# Editing a minibinder against a NO VEIN domain protein

The starting design is a 74-residue helical minibinder set against a NO VEIN domain-containing protein from Streptosporangiaceae.

Starting design: MAEAFDDGEGYTLEDLKELIIDIVYFKGMLDEFLSSLTSRKDAELAIELVREASDEIGSDRADEVLSLIYERMQ

Target: MRAAQALGIDADQAFRHVHLAWKKVDLELRKRIGAAGEAALVELLRSSVAARVEHVSTYSDAYGYDIELFDASFQLHIEAKATLRRHRLTLFLSRHEYETMMHDPAWQLVAVHLSEDLRAEAICSVPAEWIQENVPSDHGFSGRWESCRLNIPPSQVTSGIPRLAPLFLDSRAPAIDGRVRW

Modelled complex:
């Protein structure tokens, strides 16, 4: 609002400018950040964990997660959320992803802090319990939510992916086992 | 806290500030963003948003980005 008022245009004109001029850039940025985060995490997992790693979101969005880790007695379904900023963790969750979390005990939300070189610099796990307690209500005139923004306190996340500990390789990256604090 | 979000809705000024910050951090997107500034209104809004974001992106980096925007306005 201040920027629009400083330029002598009203808030409605600023809103229209966003729809026309910058929405394409924002959508492309989100796509690139998301794709970079998934790729960086897959690369890190393949070098750090003794399990098969499948990047399922490259061929289907129906899963409600991006990455499957599989071993004879182990399964993990990772939803990867990338961010460029570690000290502030704001993530968007779709209804489909949330409902997948609710039905799949192997589901885990993992946030990836991308470096300038698009490598996974830090990783954290977000507990499903926190997500359940913090998503919006389905009540009211607008009905149930279809997408939500999660503002996650750093105190509520766990560095690395602890659920993978039985499968950690000795050569694992420090980010995966929590040695790089989120 | 979590908020319901409709991806098809418009942007607040805070959303635009966050977008600018991510553009500055993401390698390669800054040049694409600068090329998208085809009107004086867009450039002037970008200038103000970079100033609002200067604490988060750093004053030296903010000044560098402002210089690039001014160069495109010539």
């Amino acid at each position: 609002m201040r920027a629009a008022q400083a330029l002598g245009i009203d808030a409605d004109q600023a809103f229209r400018h966003v729809h026309l001029a910058w929405k394409k850039v924002d959508l492309e940025l989100r796509k690139r950040i998301g794709a970079a985060g998934e790729a960086a995490l897959v690369e890190l997992l393949r070098s750090s964990v003794a399990a098969r790693v499948e990047h399922v979101s490259t061929y289907s969005d129906a899963y409600g997660y991006d990455i499957e880790l599989f071993d004879a007695s182990f399964q993990l379904h990772i939803e990867a959320k990338a961010t460029l900023r570690r000290h502030r963790l704001t993530l968007f969750l779709s209804r489909h992803e949330y409902e997948t979390m609710m039905h799949d005990p192997a589901w885990q939300l993992v946030a990836v802090h991308l470096s300038e070189d698009l490598r996974a610099e830090a990783i954290c796990s977000v507990p499903a319990e926190w997500i359940q307690e913090n998503v919006p209500s389905d009540h009211g005139f607008s009905g149930r939510w279809e997408s939500c923004r999660l503002n996650i306190p750093p105190s509520q996340v766990t560095s690395g992916i602890p659920r993978l500990a039985p499968l950690f390789l000795d050569s694992r990256a420090p980010a995966i086992d929590g040695r790089v604090r989120w | 806290m979590a908020e319901a979000f409709d991806d098809g809705e418009g942007y607040t000024l805070e959303d635009l500030k966050e977008l600018i910050i991510d553009i500055v951090y993401f390698k390669g997107m800054l040049d694409e963003f600068l090329s998208s500034l085809t009107s004086r209104k867009d450039a002037e809004l970008a200038i103000e948003l970079v100033r609002e974001a200067s604490d988060e992106i750093g004053s030296d980096r903010a000044d560098e980005v402002l210089s690039l925007i001014y160069e495109r306005m010539q």

The binder's opening loop pairs with the backbone of target S147 and R149. Acidic side chains on helix 1 meet target R85, R88 and R149, while hydrophobic residues gather around target W22 and L29. All structures and outcomes here are predictions, untested by experiment. Each step edits the parent, the best design so far.

## Step 1: D7Q

Binder D7, in the opening loop, only grazes target K23. Should I expect D7Q to boost binding?

Result: Yes, a boost is predicted, and D7Q joins the parent. Glutamine makes no lasting contact, so the contacts leave the gain unexplained.

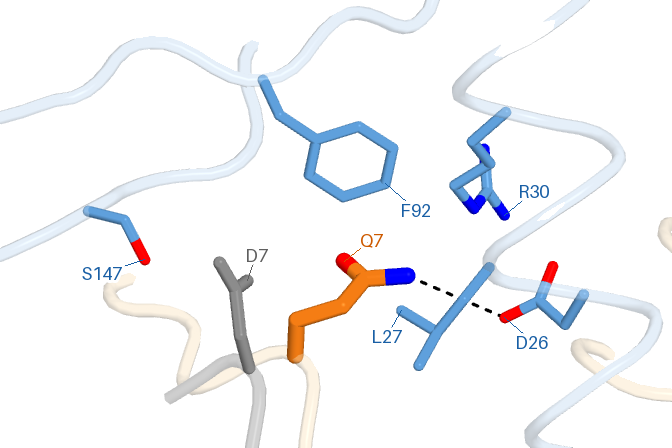
D7Q near target D26, L27 and R30, with the old side chain gray, the new one orange and target residues blue. Only one of the repeated predictions is pictured each time, with dashes for its possible hydrogen bonds; the description keeps to bonds found in a majority of the models.

## Step 2: Y11W

Binder loop residue Y11 rests against target D26 and hydrogen-bonds to it. Would Y11W strengthen the binder's grip?

Result: No, the predicted grip weakens. Tryptophan touches target F15, W22, K23 and D26 but loses the hydrogen bond, which may matter more than the added packing.

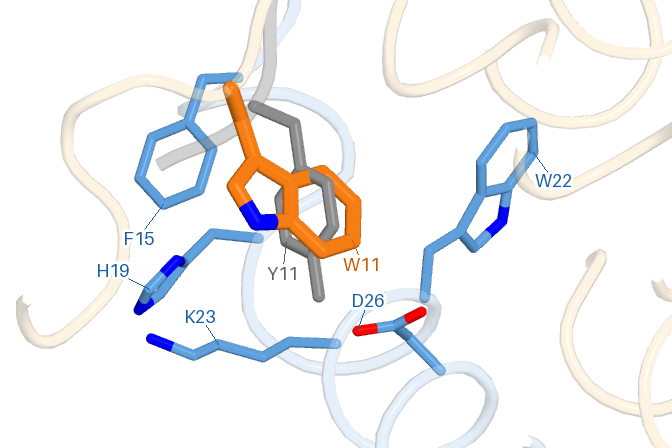
Y11W beside target F15, W22, K23 and D26.

## Step 3: F5M and E56D

Binder loop residue F5 lies against target F92, C148 and R149, its backbone bonding to S147. Binder E56, on helix 3, brushes target R85 and H87. My budget covers only improvements. Does F5M with E56D qualify?

Result: It doesn't; predicted binding falls sharply. Methionine keeps similar neighbors, aspartate has no steady partner, and binder Y25 loses target L84 and R85. That loss may contribute, but neither edit is isolated.

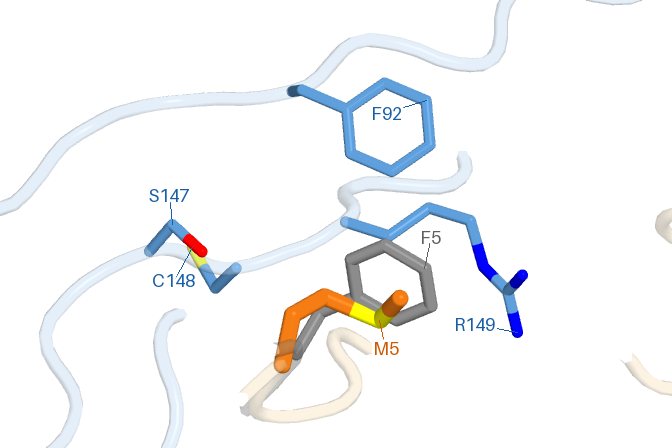
F5M beside target F92, S147, C148 and R149.

## Step 4: M29K

Binder M29, in the loop after helix 1, nestles among target V25, E28, L29 and R32. Should I expect a boost from M29K?

Result: No, expect a steep decline. The binder can no longer be placed reliably. A positive charge probably suits this partly hydrophobic patch beside an arginine poorly.

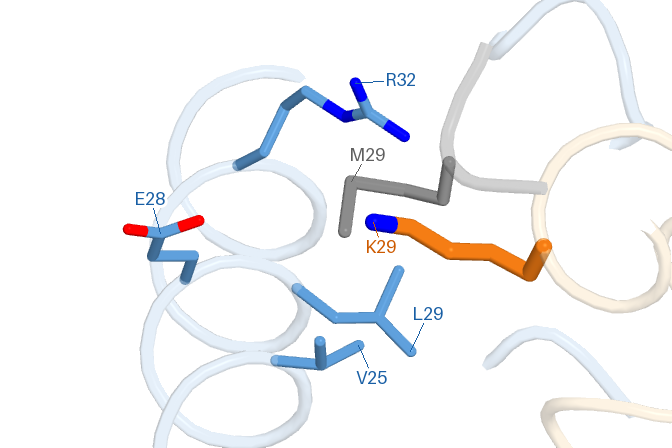
M29K with target V25, E28, L29 and R32.

## Step 5: D22K and E32D

Binder D22, on helix 1, touches target L84 and salt-bridges to R85. Binder E32, on helix 2, pairs with target R32 near the like-charged E28. Would D22K with E32D tighten the grip?

Result: No, the modelled grip loosens. Lysine lies against target L29 and L84, while the shorter aspartate scarcely reaches R32. Losing both salt bridges is a plausible cost.

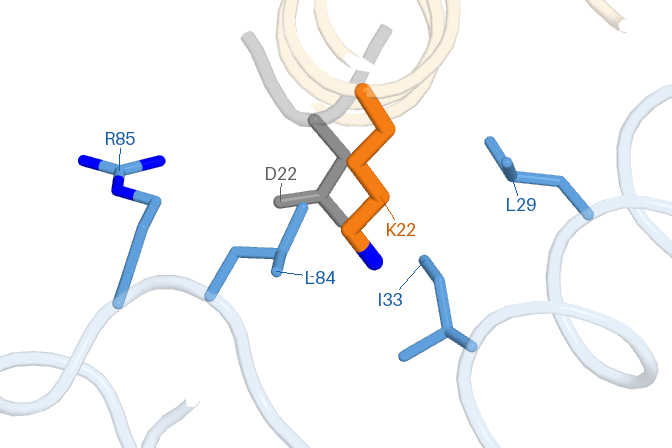
D22K among target L29, I33, L84 and R85.

## Step 6: D6E and Y25I

Binder loop residue D6 has no steady partner, while Y25, on helix 1, leans on target L84 and R85. Does D6E with Y25I qualify for my budget?

Result: It qualifies; predicted binding goes up, and both edits carry forward. Isoleucine keeps tyrosine's neighbors and glutamate remains free, so the contacts offer no clear explanation.

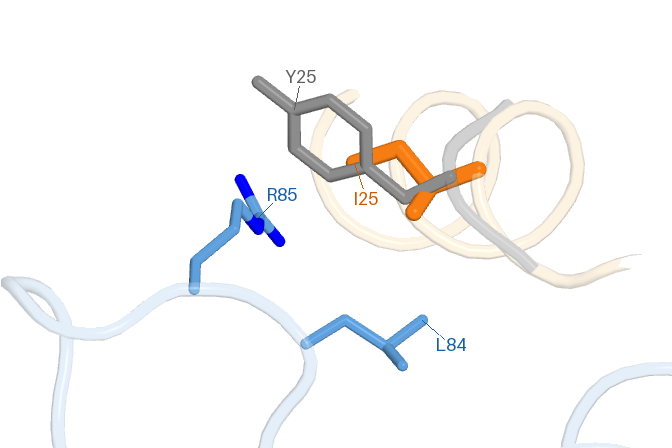
Y25I beside target L84 and R85.

## Step 7: E6L and E52L

Binder E6 is unengaged in its loop, and E52, on helix 3, touches target R2. Should I expect E6L with E52L to boost binding?

Result: No, expect a decline. Binder L6 just skims target R30, and binder L52 finds no steady partner. Backbone hydrogen bonds to target N151 and S147 disappear, suggesting a loosened opening loop.

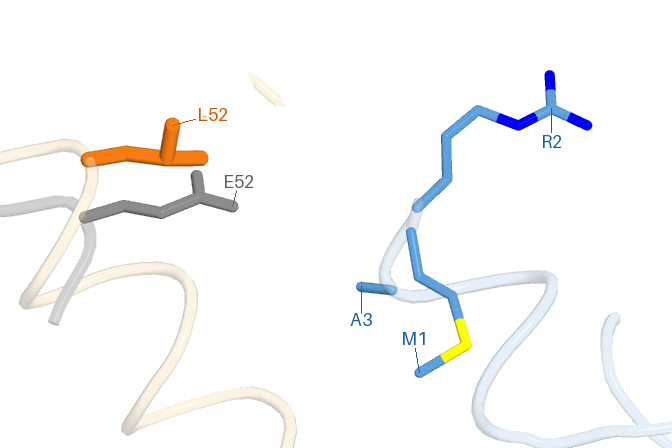
E52L near target M1, R2 and A3.

## Step 8: F33Y

Binder F33, on helix 2, sits against target W22. Would F33Y strengthen the grip?

Result: No, the predicted grip is far weaker, with no dependable bound arrangement. The added hydroxyl may be hard to accommodate in hydrophobic surroundings.

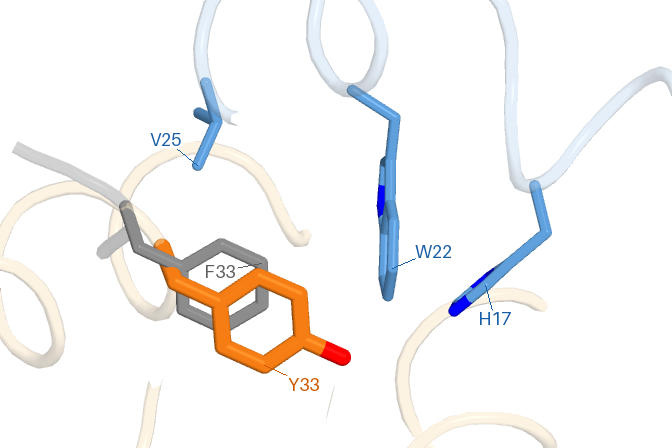
F33Y with target H17, W22 and V25.

## Step 9: M1H and L19W

Binder M1, at the chain's tip, bonds through its backbone to target N151. Binder L19, on helix 1, touches target D26. Does M1H with L19W earn a place in my budget?

Result: It doesn't; computed binding goes down. Histidine adds target W130, while tryptophan adds target W22, V25 and a hydrogen bond to D26. These richer contacts do not explain the decline.

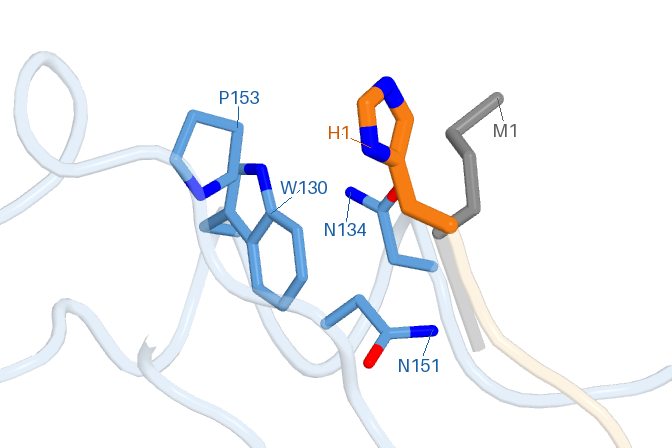
M1H near target W130, N134, N151 and P153.

## Step 10: E44Y and E48F

On binder helix 3, E44 touches target L7, and E48 meets target A3 and A6. Should I expect a boost from E44Y with E48F?

Result: No, a decline is predicted. Tyrosine hardly reaches target L7, and phenylalanine keeps only A3. The rigid rings may fit this surface less well than flexible glutamates.

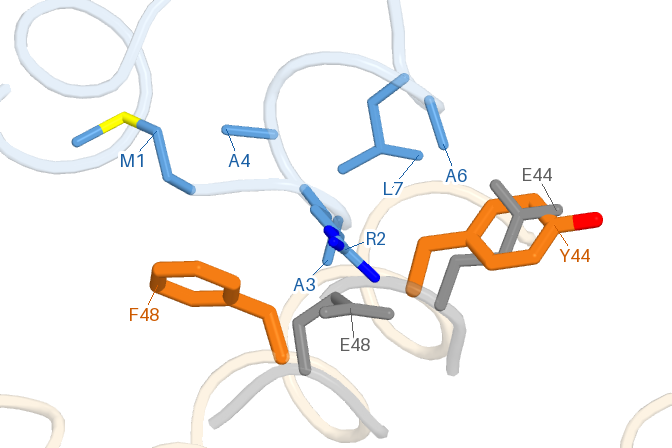
E48F and E44Y near target A3, A6 and L7.

## Step 11: D22G and A46Y

Binder D22 meets target L84 and R85, while binder A46, on helix 3, touches target W22. Would D22G with A46Y strengthen the hold?

Result: No, the modelled hold weakens. Tyrosine adds target V18, but glycine makes little contact, and binder positions 18 and 22 lose their salt bridges to target R85. Glycine may also destabilize helix 1.

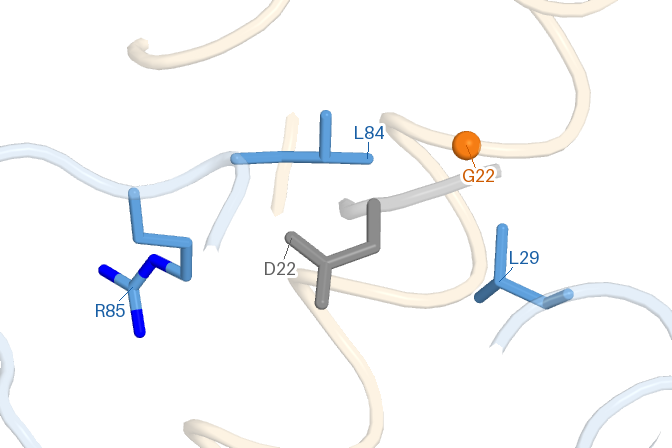
D22G near target L29, L84 and R85.

## Step 12: L16W and D22N

On binder helix 1, L16 touches target V18 and W22, and D22 still meets target L84 and R85. Does L16W with D22N qualify as an improvement?

Result: It qualifies; predicted binding rises, and both edits enter the parent. Tryptophan spans target F15, H19 and W22, while asparagine meets L29, I33 and L84. Binder E14 gains salt bridges to target R85 and R88. Aromatic packing and rearranged charge pairs may both help, though the credit cannot be divided.

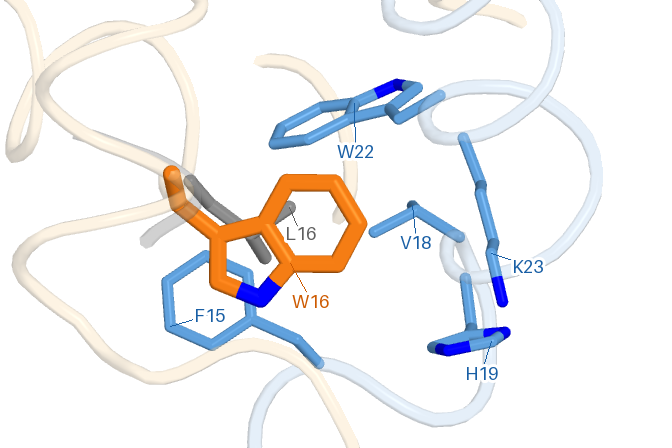
L16W among target F15, V18, H19 and W22.

## Step 13: E14S and L49E

Binder E14, on helix 1, pairs with target R85 and R88. Binder L49, on helix 3, rests on target F15 and W22. Should I expect E14S with L49E to boost binding?

Result: No, expect a large drop. Neither replacement holds a contact. Lost salt bridges and a charge introduced beside aromatic rings are both likely costs.

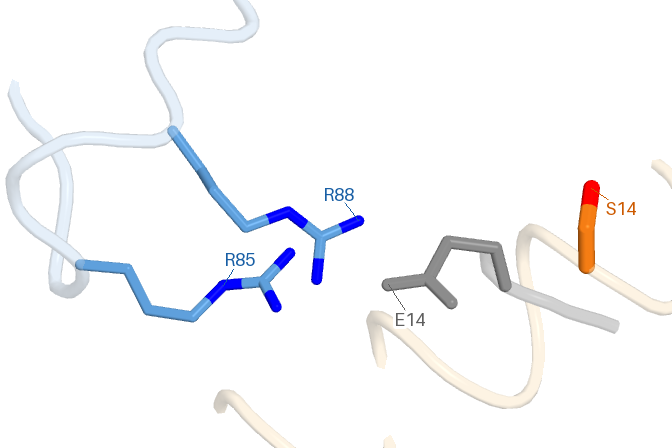
E14S near target R85 and R88.

## Step 14: I23V and F33Y

Binder I23, on helix 1, touches target L29, and binder F33 still meets target W22. Would I23V with F33Y strengthen the grip?

Result: No, the predicted grip weakens. Valine keeps target L29 and tyrosine touches W22 and V25, but binder M29 loses target V25. Together with step 8, this suggests the hydroxyl is unwelcome.

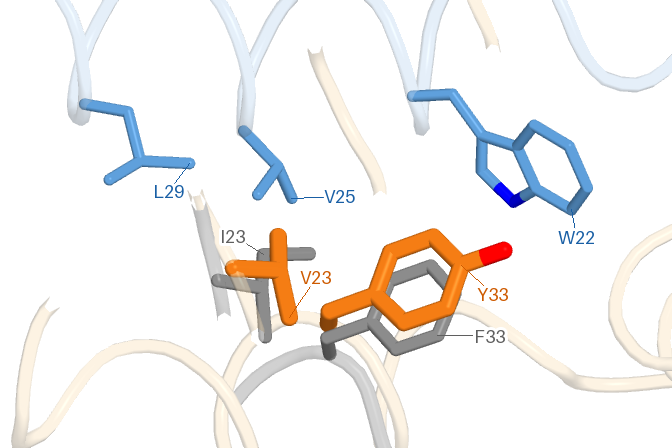
F33Y and I23V beside target W22, V25 and L29.

## Step 15: F5V

In the opening loop, binder F5 now contacts target F92, S147 and R149. Does F5V qualify for my budget?

Result: It doesn't; predicted binding is about flat, so the parent stays. Valine keeps only target R149, suggesting the ring is dispensable here and that its loss alone may not explain step 3.

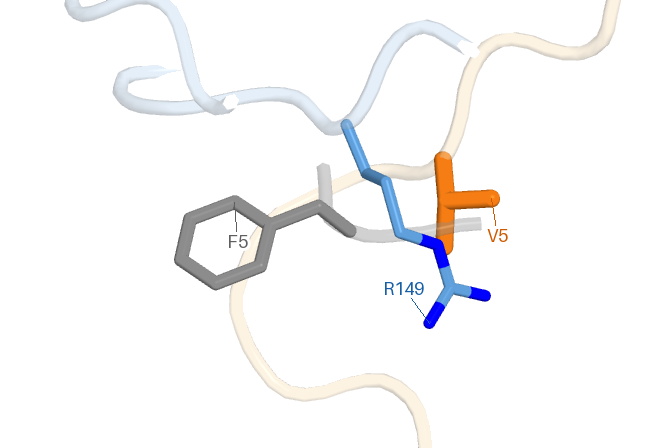
F5V beside target R149, with the old binder laid onto the new pose.

## Step 16: Y11W

Binder Y11 now lies against target K23 and D26, still hydrogen-bonding to the latter. Should I expect Y11W to boost binding in this parent?

Result: No, expect a decline. Tryptophan keeps both neighbors but again loses the hydrogen bond, pointing to the value of tyrosine's hydroxyl.

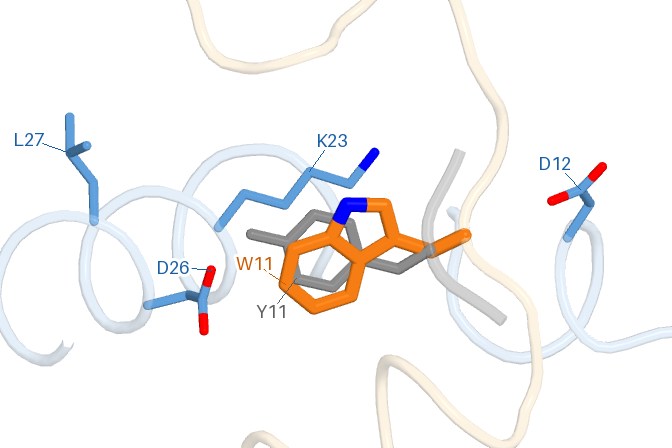
Y11W near target D12, K23, D26 and L27.

## What this target wants

The best design comes from step 12 and carries D6E, D7Q, L16W, D22N and Y25I. Its predicted binding is far better than the starting design's, with a confidently modelled interface.

Final design: MAEAFEQGEGYTLEDWKELIINIVIFKGMLDEFLSSLTSRKDAELAIELVREASDEIGSDRADEVLSLIYERMQ

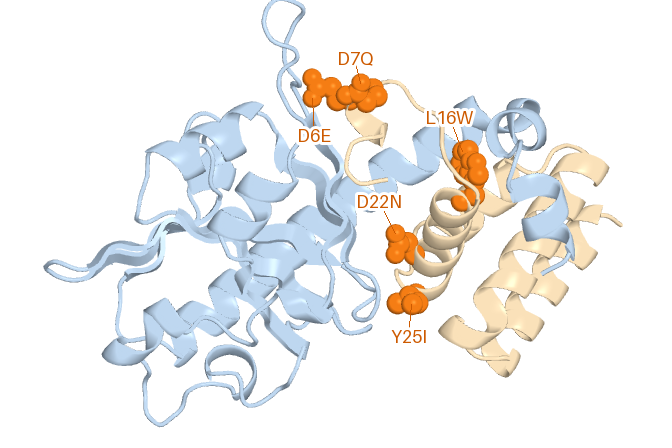
The final complex, with the target pale blue, the binder pale orange and side chains that differ from the start as orange spheres.

The predictions favor a hydrophobic cover for target W22 and its neighbors, supplied by binder W16, L19, F33, A46 and L49. Binder I23, F26 and M29 extend it over target L29, while binder N22 and I25 meet target L84. Position 22 need not be acidic, at least alongside W16.

Around this core, they favor specific polar partners: tyrosine at binder position 11 for target D26, acids at 14 and 18 for the target's R85 and R88 patch, and an opening loop whose backbone pairs with target R149. Binder position 5 accepts phenylalanine or valine.

The clearest predicted liabilities, each tested alone, are lysine at 29, tyrosine at 33 and tryptophan at 11. Paired edits argue more tentatively against lysine or glycine at 22, serine at 14, glutamate at 49 and aromatic rings at 44 and 48. Extra contacts alone do not ensure better predicted binding.